# Swapping residues in a nanobody against a PIN domain protein

The target is a PIN domain-containing protein from Bacteroidota.

Target sequence: MNHYFLDTNILVDFLANREPFGKFAMQILNKSLQKEWILWTSDNSILTSYYILSKEIGGSESRSKISRIIKFLEIQPTIKDHIQQALASDFKDLEDGVQHFCAASIEGIQGIITRNKKEFGLSQIPVFEPWELI

Starting nanobody, numbered sequentially rather than by an antibody scheme: QVQLQESGGGLVQPGGSLRLSCAASGFTFNDFLMSWVRQAPGEGREWVSSIVTITDSRYYADSVKGRFTIARDNVKNTLYLLMDSLKSDDTAVYYCARLDEDSREVSWGQGTQVTVSS

Structure prediction before any mutation:
């Protein structure tokens, strides 16, 4: 069973139908929907996705869409250690660092899926663009 | 349980058009993803097109983009694939599939043959 962590931008690509990336996000999520993969994200990634999506379609609709997608995701809680590790790291974007250390704490994690592979250049676990796995 | 029945296949000349239909009967409650998938003789299944209900978004494989259109009629519980500019490479059995959001089970139709030959 394959375990992957979804970067915030993959969730937003799917829920906001952002061209051309929405297709790949759909195909990734379809692997979890068909129980072929286990997809993870963090609690922080969900909240950031809600914030971004709410600016485009409003809070009520954003809440509805996230409630539906969450059925197909495992959520790893962000804990103090993840934040401390990110703050001590050379990750330029603190949020990316927190996501990385949260993902790295998941037992059996095989990598992070993101559109921005360069943003995770310091990652200690494999990093994939969506189209590399589809 | 959802029962799916495809129709509209047949023999057509290159450049021709067909409309495939996939009618759902029985309990059709909460589809998350509705897809067309095809299988040519001796080959594996190839994803063709999907509708995602959460966003009402439609997606196409690169091999059919611009030529095929996926659509659905919620009143009739029917999924369509409008195929234009057909090529010999489009010859396959076309299956519809529906993924239930709650059970996460996939229902498949029996398939309909599309043959594109001169």
């Amino acid at each position: 069973m394959n375990h992957y962590f979804l970067d915030t931008n993959i969730l937003v690509d799917f829920l906001a139908n952002r061209e051309p990336f929405g297709k790949f996000a759909m195909q990734i999520l379809n692997k979890s929907l068909q129980k072929e993969w286990i997809l993870w994200t963090s609690d922080n990634s969900i909240l950031t996705s809600y914030y971004i999506l709410s600016k485009e379609i409003g809070g009520s609709e954003s809440r509805s869409k996230i409630s539906r997608i969450i059925k197909f995701l495992e959520i790893q809680p962000t804990i103090k250690d993840h934040i401390q590790q990110a703050l001590a790291s050379d990750f330029k974007d603190l949020e990316d660092g927190v996501q990385h250390f949260c993902a790295a704490s998941i037992e059996g994690i095989q990598g992070i899926i993101t559109r921005n592979k360069k943003e995770f250049g310091l990652s200690q676990i494999p990093v994939f663009e969506p189209w590399e796995l589809i | 349980q959802v029962q799916l029945q495809e129709s509209g296949g047949g023999l057509v000349q290159p450049g021709g058009s067909l409309r495939l239909s996939c009618a759902a009967s029985g309990f059709t409650f909460n589809d998350f993803l509705m897809s067309w998938v095809r299988q040519a003789p001796g080959e594996g299944r190839e994803w063709v097109s999907s509708i995602v209900t959460i966003t009402d978004s439609r997606y196409y494989a690169d091999s059919v983009k611009g030529r095929f259109t996926i659509a659905r009629d919620n009143v009739k519980n029917t999924l369509y694939l409008l195929m234009d500019s057909l090529k010999s490479d489009d010859t396959a059995v076309y299956y519809c599939a529906r993924l239930d959001e709650d059970s996460r089970e996939v229902s498949w139709g029996q398939g309909t043959q599309v043959t594109v030959s001169s």

All structures and binding changes described here are computed predictions, not laboratory measurements.

## F32->R and Y59->N

What happens when the binder trades two aromatics for polar residues, F32->R in CDR1 and Y59->N in CDR2? The pair is predicted to be severely damaging. F32 lies against target F14, L33 and F72, while Y59 hydrogen-bonds to target N17 and covers G22, K23 and M26. Losing both rings probably removes substantial packing, but the variant cannot be placed reliably.

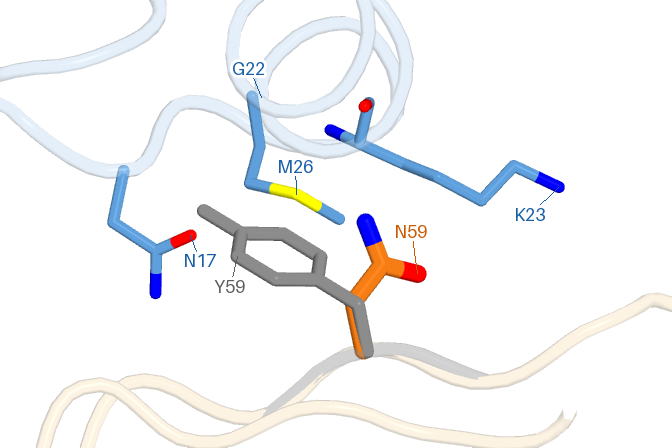
Y59->N is overlaid on the earlier pose, with the old side chain gray, the new one orange, and target N17, G22, K23 and M26 blue. Dashes in these pictures mark polar contacts in a single prediction; the text follows the consensus of the predictions, so the two can differ.

## S103->D

How does an added negative charge in CDR3, S103->D, fare? Predicted binding is weaker. The serine only grazes target K35, and aspartate finds no lasting partner despite that nearby positive charge. The contacts do not explain the loss.

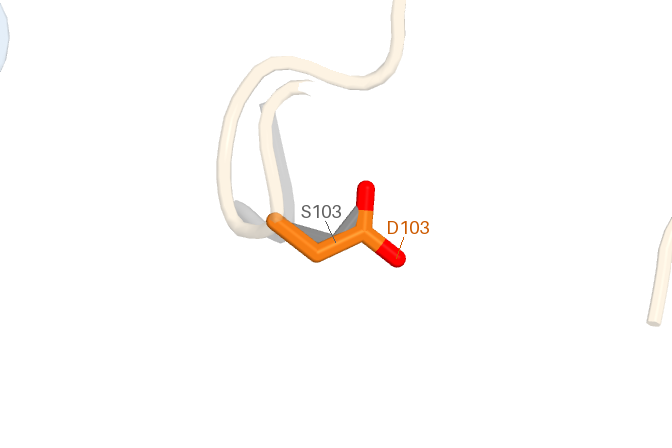
S103->D is shown with no target residue close enough to draw.

## L33->Y and E101->V

What about binder L33->Y in CDR1 with E101->V in CDR3? This round is predicted to diminish binding sharply. The leucine rests against target M26 and N30, and E101 forms salt bridges with target R68 and K71. Valine cannot make those bridges and tyrosine may crowd its site, though without a dependable model neither explanation can be checked.

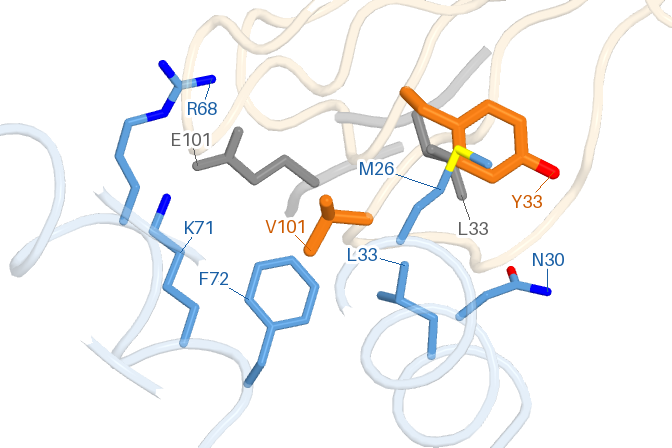
Binder swaps L33->Y and E101->V appear with target M26, N30, L33, R68, K71 and F72.

## L99->V

Does shortening a CDR3 side chain with L99->V matter? The swap is predicted to be neutral. Valine reaches target L33 just as leucine does, suggesting that the smaller hydrophobic group suffices, and binder I54 picks up target I69. The starting sequence remains the working design.

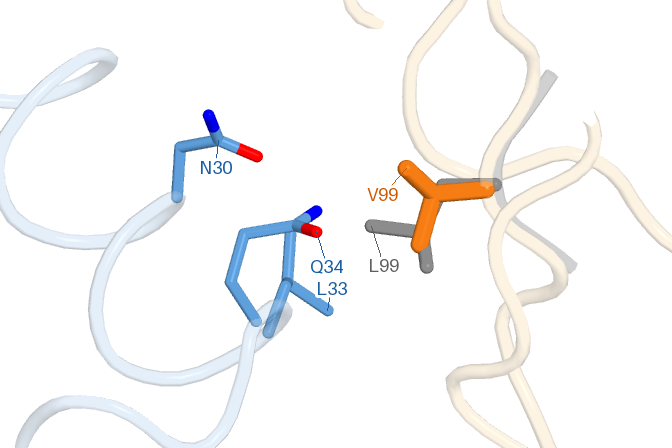
L99->V is shown beside target N30, L33 and Q34.

## S57->G and L99->V

And if L99->V comes with S57->G in CDR2? Predicted binding is much stronger, and both swaps enter the working design. V99 still meets target L33. Glycine gives up serine's hydrogen bond to target N17, but binder T55 now hydrogen-bonds to that residue, including through the backbone. Binder F32 gains target L29, while I54 and E101 lose some packing.

Since L99->V alone is neutral, the gain probably depends on glycine, whose flexibility may let CDR2 settle differently around target N17.

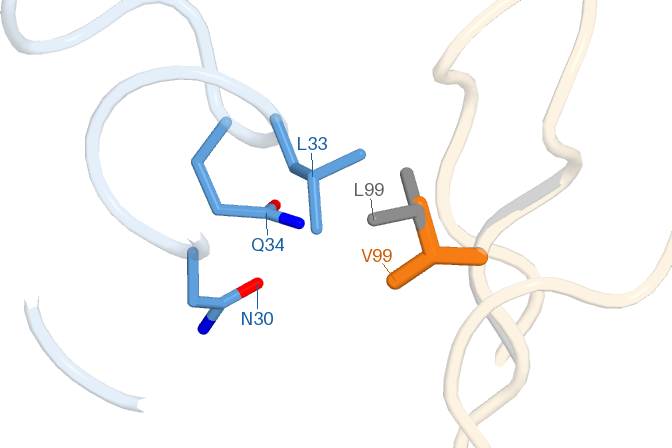
L99->V, one of this round's swaps, appears with target N30, L33 and Q34.

## V99->H

How does histidine compare at that CDR3 site, with V99->H? It is predicted to be deleterious. Contact with target L33 persists, but binder F32 loses target L29, and binder T53 loses its hydrogen bond to target R68. A polar ring may suit this leucine neighbour less well than an aliphatic side chain does.

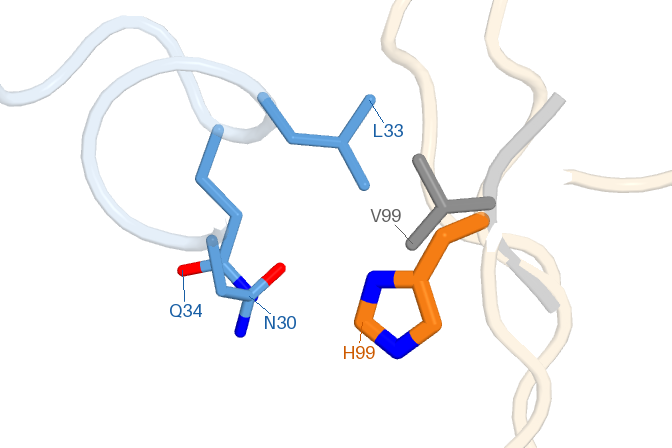
V99->H is drawn with target N30, L33 and Q34.

## F32->Y

What does one added hydroxyl in CDR1, F32->Y, do? Predicted binding is far weaker. The ring keeps target F14, L33 and F72 but loses L29. All of these are nonpolar, so the likely cost is burying a hydroxyl with no hydrogen-bond partner.

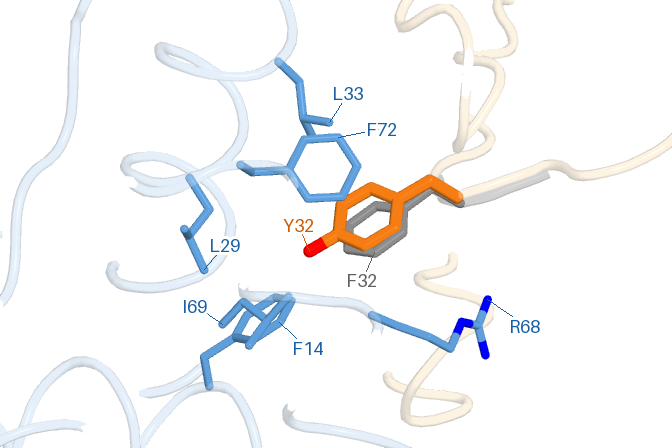
F32->Y is shown among target F14, L29, L33, R68, I69 and F72.

## Y59->W and V106->T

What follows from Y59->W in CDR2 and V106->T in CDR3? Together they are predicted to be beneficial, and both join the working design. Tryptophan gives up tyrosine's hydrogen bond to target N17 but lies against that residue, retains G22, K23 and M26, and extends to E19. Threonine turns a glancing contact with target Q34 into a hydrogen bond. The broader ring, the new hydroxyl or both could be responsible.

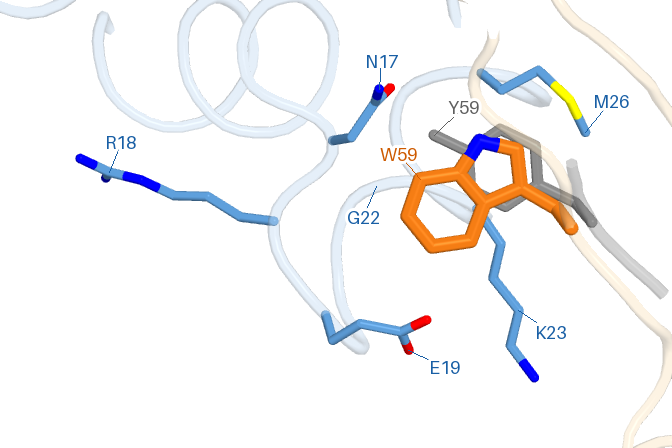
Y59->W appears with target N17, R18, E19, G22, K23 and M26.

## V52->Y

How does a larger side chain elsewhere in CDR2, V52->Y, turn out? It is predicted to be highly deleterious. Tyrosine touches target F14 and M26 as valine does, but binder L33 loses target M26 and N30, and binder S50 also loses M26. The extra bulk seems to push its neighbours off the target helix.

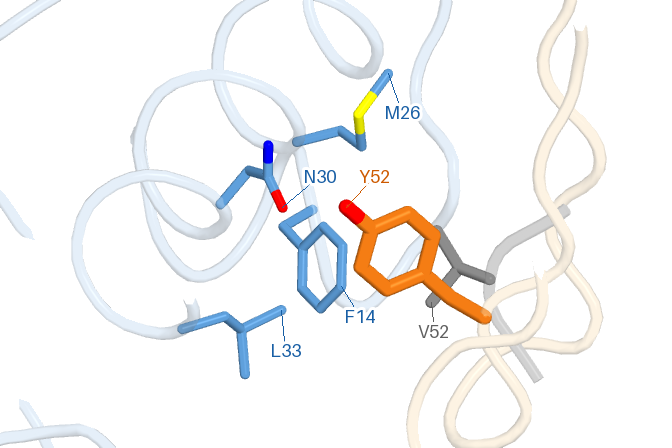
V52->Y is shown near target F14, M26, N30 and L33.

## N30->D and W59->Y

What if binder N30->D in CDR1 accompanies W59->Y? The combination is predicted to diminish binding. Binder residue 30 only brushes target R68 in either form. Tyrosine recovers the hydrogen bond to target N17 but no longer reaches E19. Coverage may matter more than that bond, although the added charge could also contribute.

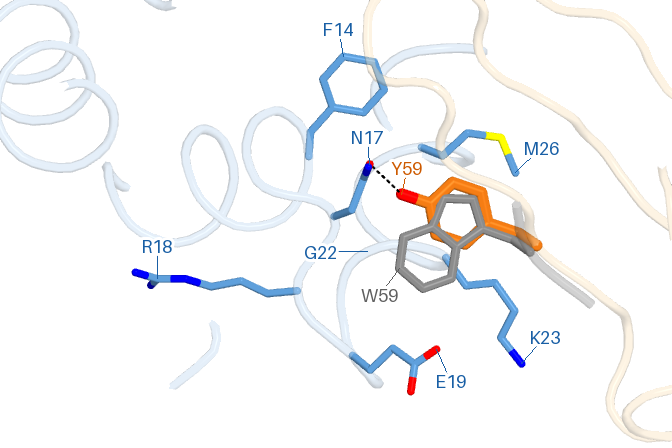
W59->Y is drawn with target residues including N17, E19, G22, K23 and M26.

## W59->Y and V99->N

And W59->Y paired with V99->N in CDR3? Predicted binding is weaker than for the working design. Tyrosine again bonds to target N17 and loses E19, while asparagine sets a polar amide against target L33. Either change could be costly, and this round does not separate them.

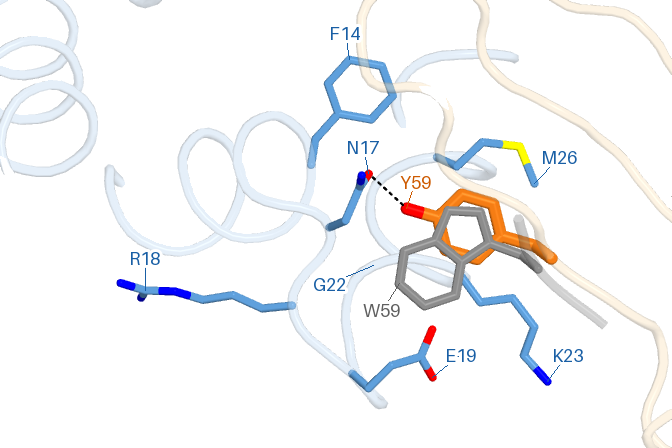
W59->Y is seen beside target F14, N17, R18, E19, G22, K23 and M26.

## L33->E and R104->W

What comes of binder L33->E in CDR1 and R104->W in CDR3? They are predicted to be very damaging. Glutamate puts a charge where leucine meets target M26 and N30. Tryptophan replaces an arginine that hydrogen-bonds to the backbone of target S32 and lies along L33, K35 and F72. Both are plausible mismatches, but the modelled complex is too uncertain to show new contacts.

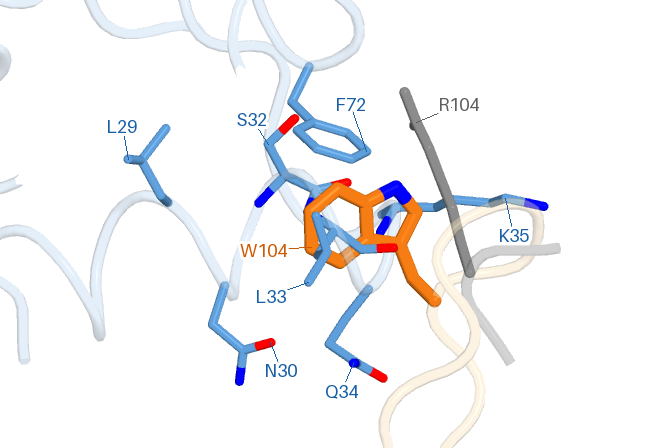
R104->W is overlaid on the earlier pose, near target residues including S32, L33, K35 and F72.

## F32->N

How does a small amide serve in CDR1, with F32->N? The swap is predicted to diminish binding greatly. Asparagine still touches target L33 and F72 but loses F14. Taken with the tyrosine result, this suggests that the site needs both the size and the nonpolar character of phenylalanine.

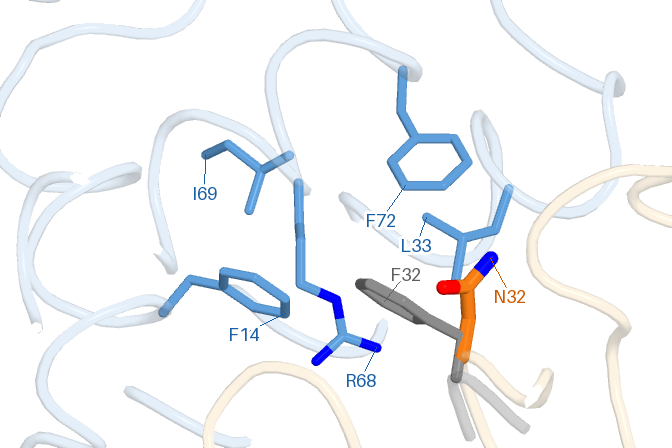
F32->N appears among target F14, L33, R68, I69 and F72.

## W59->D and R104->Q

What is the effect of W59->D in CDR2 with R104->Q in CDR3? Predicted binding is much weaker. Aspartate keeps only target K23 and M26 from tryptophan's broad footprint. Glutamine touches target K71 and F72 but lacks arginine's bond to the S32 backbone. Binder F32 and L33 also lose contacts, so the smaller side chains may together loosen the wider interface.

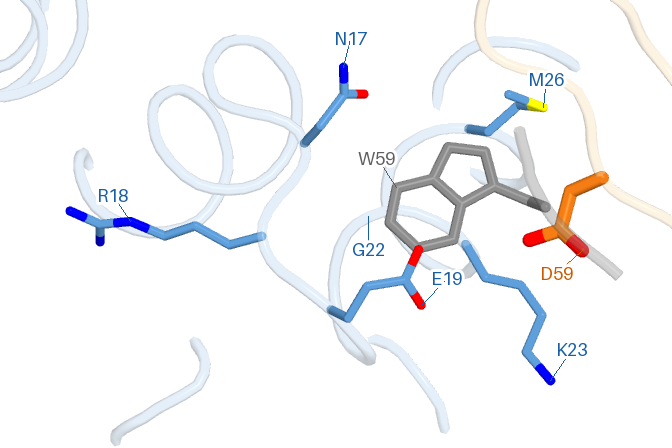
W59->D is shown with target N17, R18, E19, G22, K23 and M26.

## T55->I and D56->G

How do the adjacent CDR2 swaps T55->I and D56->G fare? They are predicted to be strongly deleterious. Threonine touches target L15 and hydrogen-bonds to N17, whereas isoleucine turns to target F14 and K65, making a backbone hydrogen bond with the latter. Glycine loses aspartate's faint contact with target N17. Releasing this hold on the target loop may be the cost, though neither swap is tested alone.

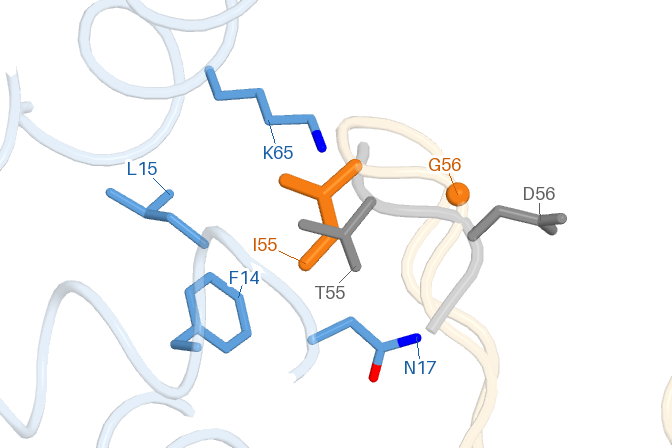
T55->I and D56->G are drawn with target F14, L15, N17 and K65.

## I54->F

What does an aromatic ring bring to CDR2 through I54->F? It is predicted to boost binding and enters the working design. Before the swap, isoleucine contacts only target R68, while phenylalanine spans F14, K65, R68 and I69. The ring probably fills a patch formed by hydrophobic residues and the aliphatic stems of lysine and arginine.

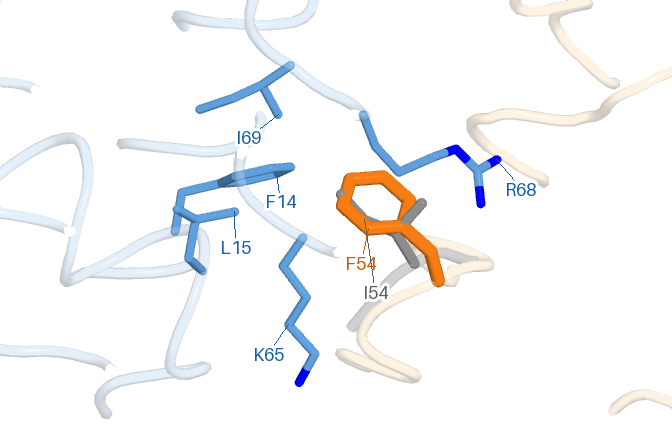
I54->F is shown against target F14, L15, K65, R68 and I69.

## The resulting design and what the target wants

The best design overall carries I54->F, S57->G, Y59->W, L99->V and V106->T, and its predicted binding is far stronger than that of the starting nanobody.

Final sequence: QVQLQESGGGLVQPGGSLRLSCAASGFTFNDFLMSWVRQAPGEGREWVSSIVTFTDGRWYADSVKGRFTIARDNVKNTLYLLMDSLKSDDTAVYYCARVDEDSRETSWGQGTQVTVSS

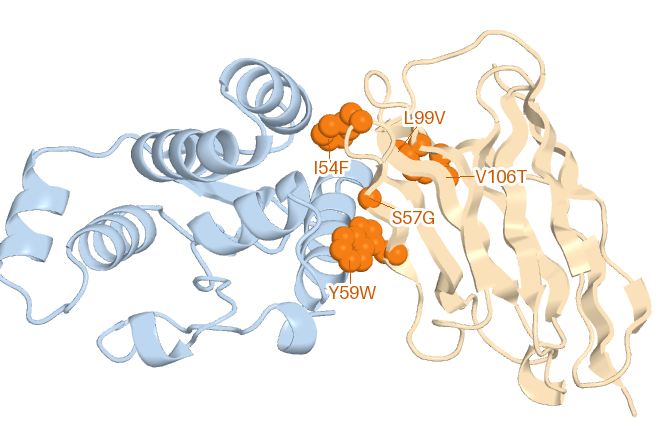
The whole final complex shows the target in pale blue and the binder in pale orange, with side chains that differ from the start as orange spheres.

The predictions favor nonpolar cover for target F14, M26, L33, I69 and F72. The binder supplies it with phenylalanines at 32 and 54, a compact valine at 52, leucine at 33, and valine or leucine at 99. Near target N17 and E19, they favor binder T55, a flexible G57 and a broad W59, although that evidence comes from paired swaps.

Around this core, the favored design keeps acidic E101 opposite target R68 and K71, and D102 opposite K71. Binder R104 bonds to the target backbone and T106 to target Q34, but the separate worth of these polar contacts is untested.

The predictions argue against polar groups at binder position 32, even a single hydroxyl, and against a bulky ring at 52, histidine at 99 and aspartate at 103. Added size appears to pay where it reaches more target surface without displacing the binder's other contacts.